# Shaping a minibinder against a Bacillaceae ubiquitin

A tryptophan lies at the centre of this binding site, offering a broad aromatic surface among short strands and charged loops. It belongs to the target, a ubiquitin from Bacillaceae, whose sequence here may be one domain of a larger protein. The binder is an 80-residue minibinder.

Target sequence: MNMYIDITIDLTHYNGSVFDLRLSDYHSVKKVIDIARQAQHVSVPPREGYWIRVVNKETVFSGEQKLSDCGITNGDRLEIL

Starting binder: SMSIKELKKKLISLVENSKKMSKSKKKKYLSQVLLLYKMVRAAKARRGISDDDDDDDPEVLENFRIVAAHLLEMIQKANQ

Here is the predicted structure of the unmutated complex.
């Protein structure tokens, strides 16, 4: 069963903002970045690898990993690298 | 500036030689450093760049430096 989670996205490296998203934890990190960029109308392409830092957990993940496999859940803050 | 090979060695050494870091933190950071390096190698392979080439592509190097800088900061903080 896929879970919807509430996370905070930091797109400030791409001229976006810090904002909240509610989405499925079945998504890959890459998909989350694409959703976040679309939501903020960011046209700057993401860097190769689609890396994020989970700020409150002091860890990094690449775009191919699913949110659920990374242990990303409600209240996590994802900085898009 | 350090080559990607030298930076990888430095990051691994800082994790493995830490006297302050728990075993679980060492495993976490080591896996992240190794994953980053694996992805750099894959990016080089897609571009036809030899893994032994010290002359890193600027785009590959920039992406690696951004992530590696975050890893370095987190590892250094964990060593304090």
């Amino acid at each position: 069963m896929n879970m919807y989670i509430d996370i905070t996205i930091d797109l400030t490296h791409y001229n976006g903002s810090v904002f909240d998203l509610r989405l499925s934890d079945y998504h890959s990190v890459k998909k989350v970045i694409d959703i976040a960029r679309q939501a903020q109308h960011v046209s700057v392409p993401p860097r190769e690898g689609y890396w994020i830092r989970v700020v409150n957990k002091e860890t990094v993940f690449s775009g191919e990993q699913k949110l659920s496999d990374c242990g990303i859940t409600n209240g996590d803050r994802l900085e898009i690298l | 500036s350090m080559s990607i090979k030298e930076l990888k060695k430095k990051l691994i050494s800082l994790v493995e030689n830490s006297k302050k870091m728990s075993k679980s933190k060492k495993k976490k950071y080591l896996s992240q450093v190794l994953l980053l390096y694996k992805m750099v190698r894959a990016a080089k392979a897609r571009r036809g760049i030899s893994d032994d080439d010290d002359d890193d592509d600027p785009e590959v190097l920039e992406n690696f430096r951004i992530v590696a800088a975050h890893l370095l900061e987190m590892i250094q903080k964990a060593n304090q």

All structures and effects on binding are computed by a model, not measured.

The starting binder meets the target with its second and third helices. Its Leu35, Leu36, Met39 and Val67 surround the tryptophan, target Trp51. On one side, binder Gln32, Leu71, Met74 and Lys77 line the target strand running from Glu58 to Val60. On the other, binder Arg46 and Arg47 pair with Glu48 in a target loop. Each variant is built on the best design so far and compared with it, and replacements always refer to the binder.

## The target's Glu48 loop

The first variant is Y37F/R41K/F64Y, and its predicted consequence is greatly strengthened binding. Binder positions 37 and 41, on helix 2, have no lasting contact with the target before or after. On helix 3, Phe64 has none either, but the new Tyr64 rests against target Glu48, and neighbouring binder Asn63 gains packing and a hydrogen bond with that glutamate.

Tyrosine's hydroxyl may suit this polar loop better than a bare ring does, although no single replacement can take the credit when they arrive together. All three are carried forward.

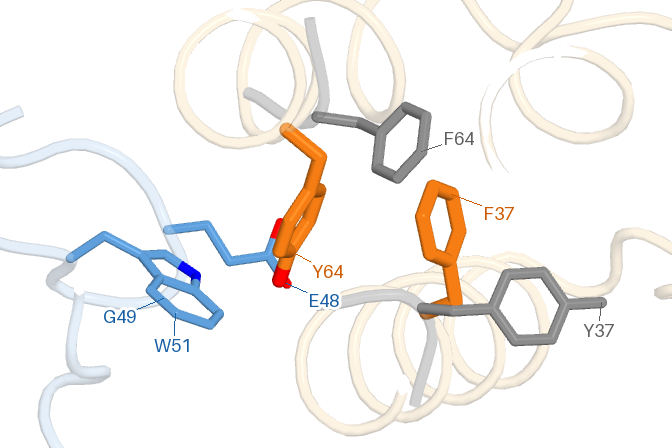
F64Y and Y37F are shown with target Glu48, Gly49 and Trp51, with old side chains in gray, new ones in orange and target residues in blue. Throughout, dashed lines are the polar contacts of just the one model drawn; the description keeps to bonds found in a majority of the models.

Given R47K, the next variant is expected to fall far short of the best design so far in binding. Binder Arg47, on helix 2, forms a salt bridge with target Glu48, whereas lysine finds no stable partner. Binder Asn63 also loses its hydrogen bond to the Glu48 backbone. Since the positive charge is unchanged, arginine's longer reach and broad guanidinium group probably make the difference.

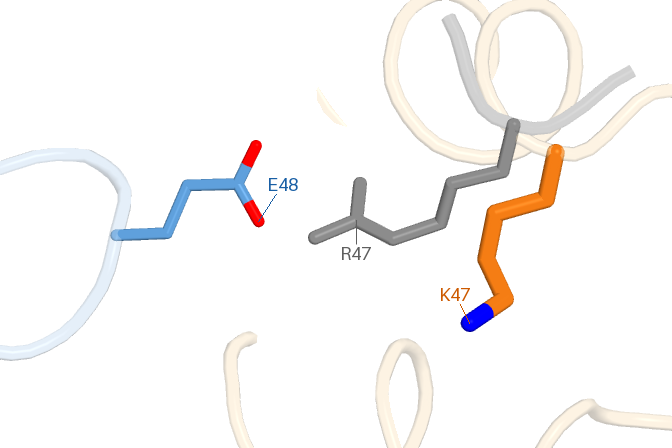
R47K is shown with target Glu48.

At the same position, R47H makes a worse predicted binder than the best design so far. Histidine trades the salt bridge for a hydrogen bond to target Glu48. Binder Asn63 loses packing and a hydrogen bond there, and binder Gln32 comes away from target Val60. Short and mostly neutral, histidine seems only a partial substitute, so the arginine stays.

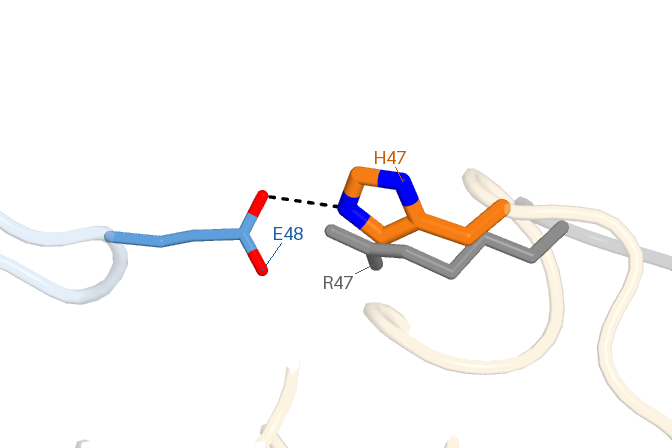
R47H is shown with target Glu48.

## The strand from Glu58 to Val60

The model suggests that Q32L leaves affinity much lower than before. From helix 2, binder Gln32 hydrogen-bonds to target Thr59 and lies against Val60. Leucine is similar in size, but its side chain cannot form hydrogen bonds, which may matter beside a strand. The model cannot place this variant reliably on the target, so its new contacts are unknown.

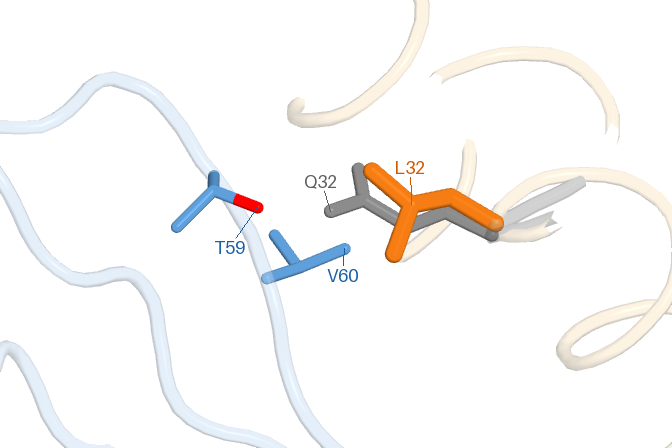
Q32L is overlaid on the earlier design's pose, with target Thr59 and Val60.

The computed consequence of K77M is weakened binding. Binder Lys77, near the end of helix 3, lies along target Glu58 and forms a salt bridge with it. Methionine keeps a long, flexible chain but makes no persistent contact, suggesting that the charge is what draws this position to the target.

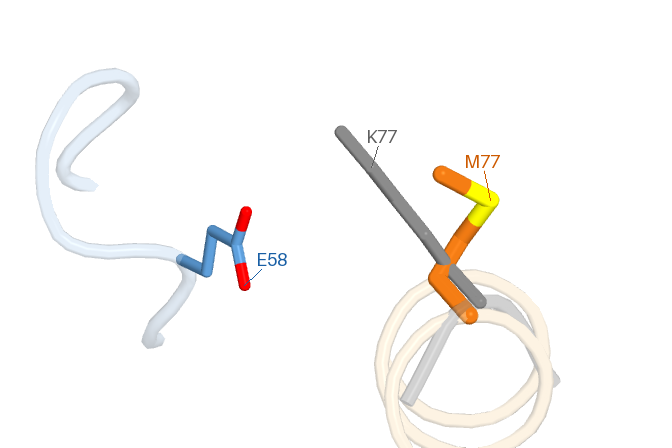
K77M is shown with target Glu58.

With L71W, the variant is expected to bind far less well than the best design so far. Binder Leu71, on helix 3, makes a nonpolar contact with target Val60. No dependable bound arrangement emerges for the tryptophan variant. A plausible reading is that the much larger ring is hard to accommodate between helix and strand without disturbing its neighbours.

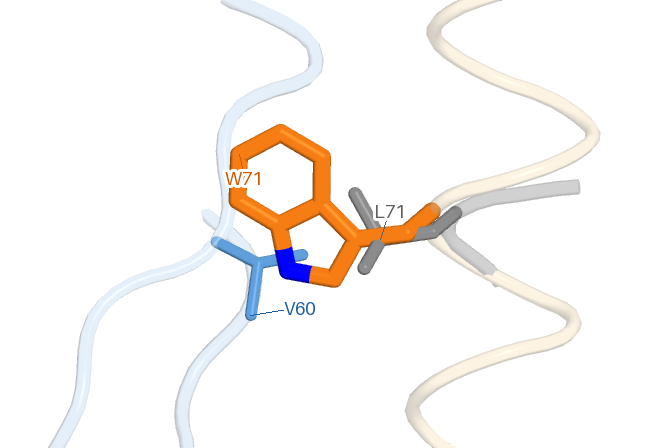
L71W is shown with target Val60.

## The surfaces flanking Trp51

Against this target, the E62H variant is modelled as a worse binder than the best design so far. Binder Glu62, on helix 3, only grazes target Arg47, and histidine makes no consistent contact. Next door, binder Asn63 loses packing and a hydrogen bond with target Glu48. The negative charge may help align this part of the helix with the loop, even without a close pairing.

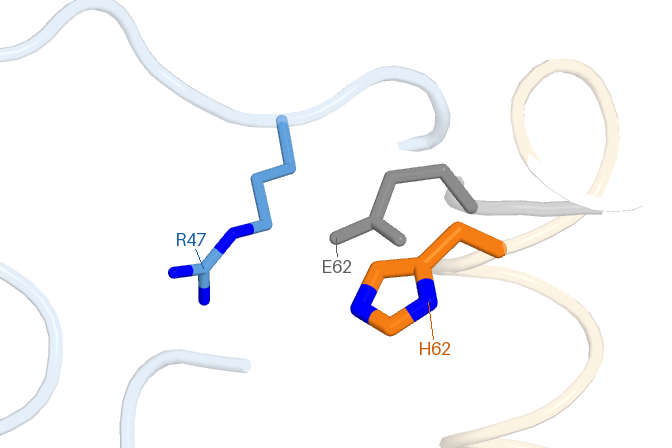
E62H is shown with target Arg47.

According to the model, M39H leaves affinity much higher than before. Binder Met39, on helix 2, rests on target Gly49, Trp51 and Ser62. Histidine keeps the packing with Gly49 and Trp51 and adds a hydrogen bond to target Glu64. Binder Ile66 and Val67 now reach target Leu81, although binder Asn63 gives up a hydrogen bond to target Glu48.

Histidine offers both a flat ring and polar nitrogens, which probably suits a spot where an aromatic surface meets an acidic residue. M39H is carried forward.

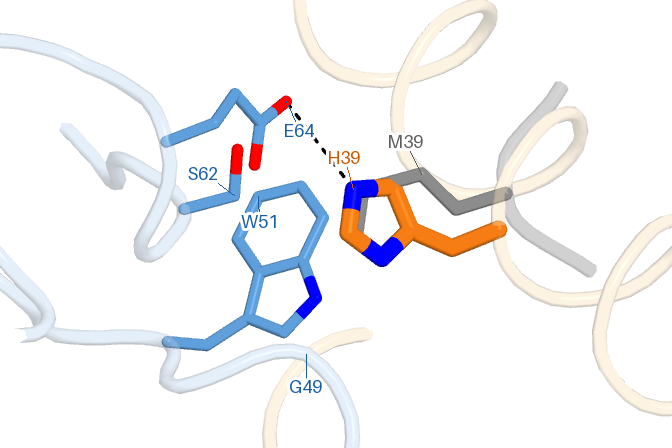
M39H is shown with target Gly49, Trp51, Ser62 and Glu64.

For Q32H, the predicted consequence is sharply weakened binding. Histidine preserves the hydrogen bond to target Thr59 but loses the packing on Val60, and binder Tyr29 no longer bonds to the backbone of target Glu58. Contacts also shift along the target's Glu48 loop, with both gains and losses. Together with Q32L, this suggests that position 32 needs hydrogen bonding and a close fit at once, as flexible glutamine provides.

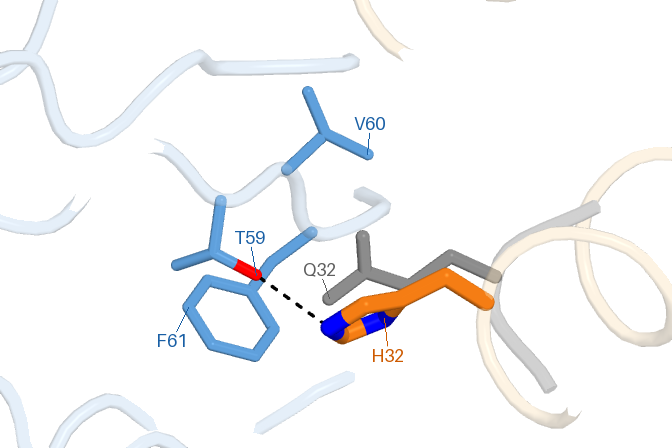
Q32H is shown with target Thr59, Val60 and Phe61.

Given H39R/R47K/N63G, binding is expected to fall far below that of the best design so far. Binder Arg39 forms a salt bridge with target Glu64 and a hydrogen bond with Ser62, but gives up histidine's packing on Gly49 and Trp51. Binder Lys47 again fails to pair with target Glu48. Binder Gly63 loses asparagine's hold on that glutamate and merely brushes target Arg47; glycine also tends to destabilize helices.

The blame cannot be divided, especially as R47K was already costly alone. The new salt bridge evidently does not make up for the combined losses.

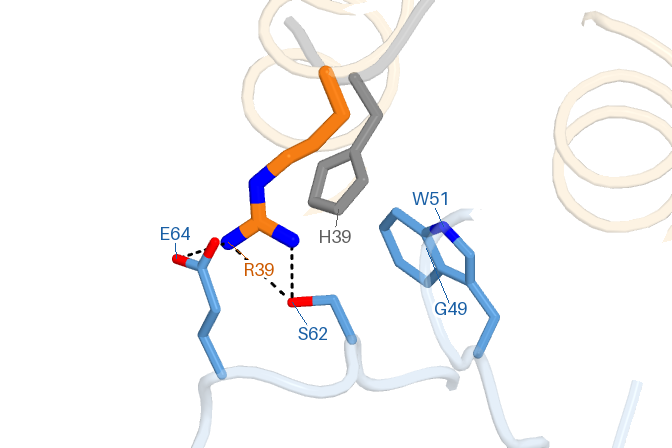
H39R is shown with target Gly49, Trp51, Ser62 and Glu64.

## The patch formed by Trp51, Arg53 and Leu81

The model indicates that V67A leaves affinity far lower than before. Binder Val67, on helix 3, touches both target Trp51 and Leu81. With alanine, the binder's placement becomes uncertain. Removing valine's branches probably leaves a gap in the nonpolar centre of the interface.

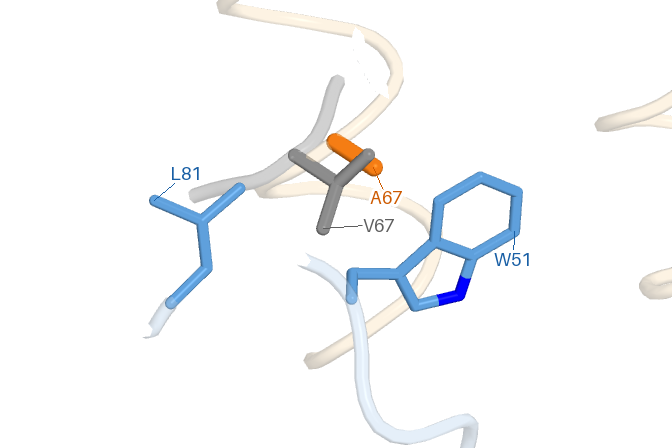
V67A is shown with target Trp51 and Leu81.

The modelled consequence of H70T is strengthened binding. Binder His70, on helix 3, sits against target Arg53 and Leu81 and hydrogen-bonds to the arginine. Threonine drops that bond but keeps the packing. Target Arg53 now forms a salt bridge with binder Glu73 and touches binder Met74, while binder Lys28 gains a hydrogen bond to the backbone of target Glu58.

In exchange, binder Lys77 stops packing on Glu58, and a backbone hydrogen bond between binder Glu62 and target Arg47 disappears. The smaller side chain may give Arg53 room to settle among better partners. H70T is carried forward.

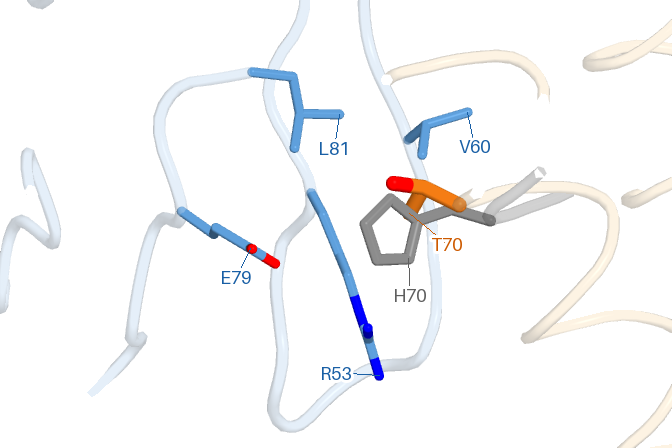
H70T is shown with target Arg53, Val60, Glu79 and Leu81.

With Y29H/V67F/T70Y, the variant is expected to trail the best design so far in binding by a wide margin. Beforehand, binder Tyr29 on helix 2 bonds to the backbone of target Glu58, while binder Val67 and Thr70 together cover target Trp51, Arg53 and Leu81. The variant yields no trustworthy complex. Large rings one helical turn apart may overcrowd this patch, but their effect cannot be separated from that of losing Tyr29.

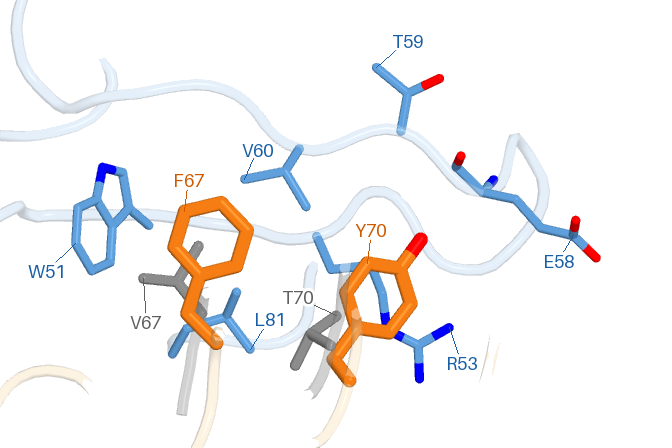
T70Y and V67F are shown with target Trp51, Arg53, Glu58, Thr59, Val60 and Leu81.

## Across the site, from loop to strand

The K28L/L35A/E62D variant is predicted to be about as good a binder as the best design so far. On helix 2, Leu28 loses lysine's hydrogen bonds to target Thr59 and the Glu58 backbone, and only skims Thr59. Binder Ala35 hardly reaches target Trp51, where leucine packed. Meanwhile, binder Asp62 gains a backbone hydrogen bond with target Arg47, and binder His39 gains a hydrogen bond to Trp51. Gains may offset losses, or the lost contacts may matter little. The variant is not kept.

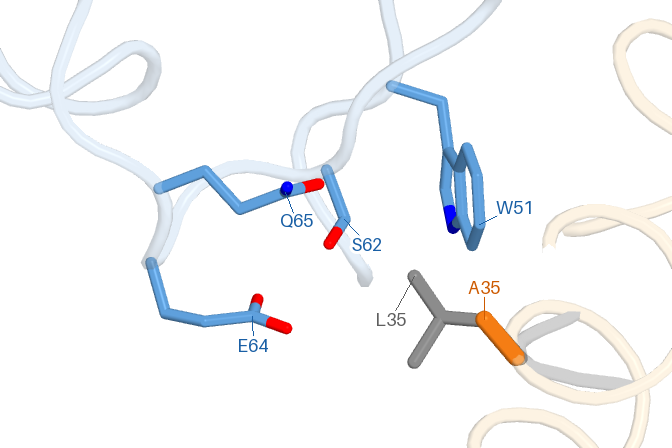
L35A is shown with target Trp51, Ser62, Glu64 and Gln65.

The model suggests that N63H leaves affinity about where it was. At this helix 3 position, histidine does what asparagine does, resting against target Glu48 and hydrogen-bonding to its backbone. Both side chains carry a nitrogen that can donate such a bond, which likely explains the even exchange. The binder keeps Asn63.

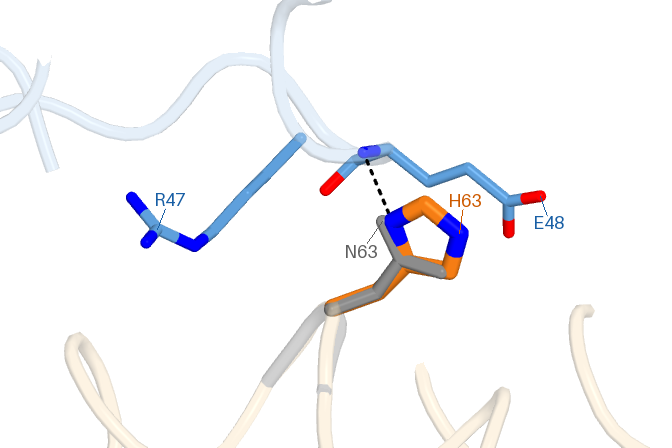
N63H is shown with target Arg47 and Glu48.

For Y29T/N63R/L71W, the computed consequence is much weaker binding. Binder Thr29 loses tyrosine's bond to the backbone of target Glu58. Binder Arg63 leaves target Glu48 to hydrogen-bond with target Tyr14 and the Leu81 backbone, and lies against the similarly charged target Arg47. Binder Trp71 does rest on target Val60 here, but binder Gln32 loses its packing and backbone bond there, and binder Lys28 lets go of the Glu58 backbone.

Charge repulsion and a loosened grip on the strand could both contribute. The latter fits the idea that tryptophan at position 71 disturbs its neighbours, without proving it.

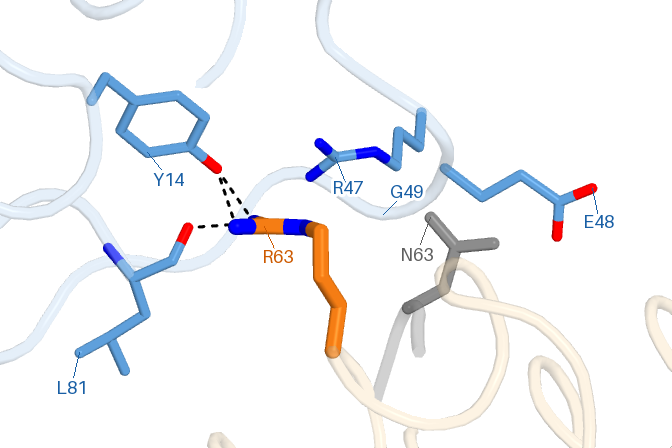
N63R is shown with target Tyr14, Arg47, Glu48, Gly49 and Leu81.

Given L35F, the variant is expected to roughly equal the best design so far in binding. Phenylalanine keeps leucine's contact with target Trp51 and extends to Ser62 and Gln65. Among other shifts, binder Tyr64 reaches Trp51, while binder Tyr29 loses its bond to target Glu58 and binder His39 leaves target Gly49. There seems to be room for a ring here but little net reward, and Leu35 stays.

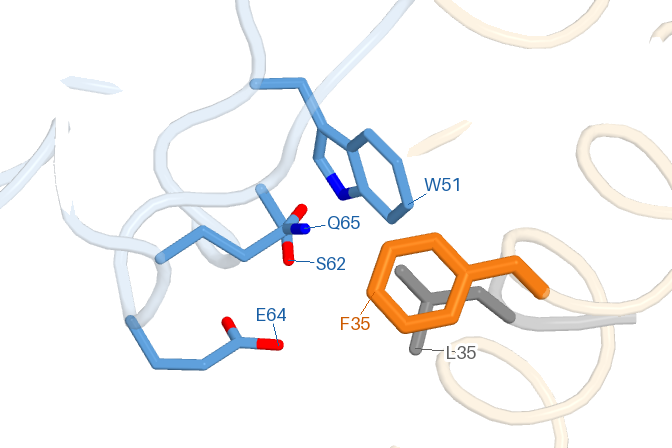
L35F is shown with target Trp51, Ser62, Glu64 and Gln65.

The L71P variant is a far worse predicted binder than the best design so far. Proline scarcely meets target Val60, on which leucine rested. Binder Tyr29 and His39 lose their respective contacts with target Glu58 and Gly49, although new contacts form with target Lys57 and Ser62. Proline also lacks the backbone amide hydrogen that a helix relies on, so it probably distorts helix 3 as well as removing packing.

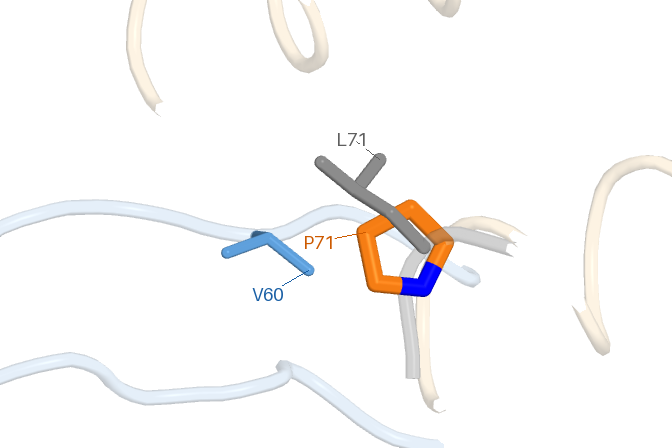
L71P is shown with target Val60.

## The interface as a whole

The best design overall is the H70T variant, which carries Y37F/M39H/R41K/F64Y/H70T. It is predicted to bind far better than the starting design, and its interface is modelled with confidence.

Final binder: SMSIKELKKKLISLVENSKKMSKSKKKKYLSQVLLLFKHVKAAKARRGISDDDDDDDPEVLENYRIVAATLLEMIQKANQ

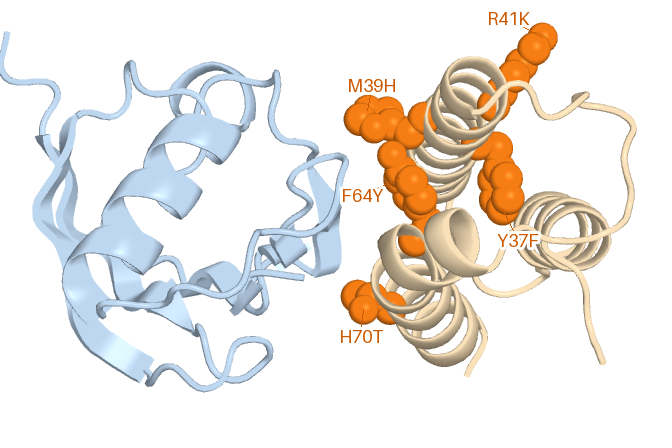
The whole final complex is shown with the target in pale blue, the binder in pale orange and the side chains that differ from the start as orange spheres.

At the centre, the predictions favor a closely fitted cover for target Trp51 and Leu81, with valine at binder position 67 and histidine at 39. The bond from His39 to target Glu64 is absent from the final complex, so its packing may be the more durable feature. Binder Leu36 and Met74 also belong to the interface but are untested, while position 35 appears tolerant. Beside target Arg53, a compact threonine is preferred at binder position 70, with binder Glu73 supplying the opposite charge.

Along the target strand, the predictions favor glutamine at binder position 32 and leucine at 71, accompanied by hydrogen bonds from binder Lys28 and Tyr29 to the target backbone. Lysine is preferred to methionine at position 77, although in the final complex it sits near the like charge of target Arg53 and no longer pairs with Glu58. At the target's Glu48 loop, the favored binder residues are arginine at 47 and asparagine or histidine at 63, with Tyr64 a plausible contributor.

The predictions argue against shortening binder Arg47, shrinking Val67, exchanging Gln32 for leucine or histidine, trading the acid at 62 for histidine, and putting tryptophan or proline at 71. Large rings at both 67 and 70 are also suspect. Overall, they favor side chains that fit the nonpolar centre without crowding it and leave the surrounding polar contacts within reach.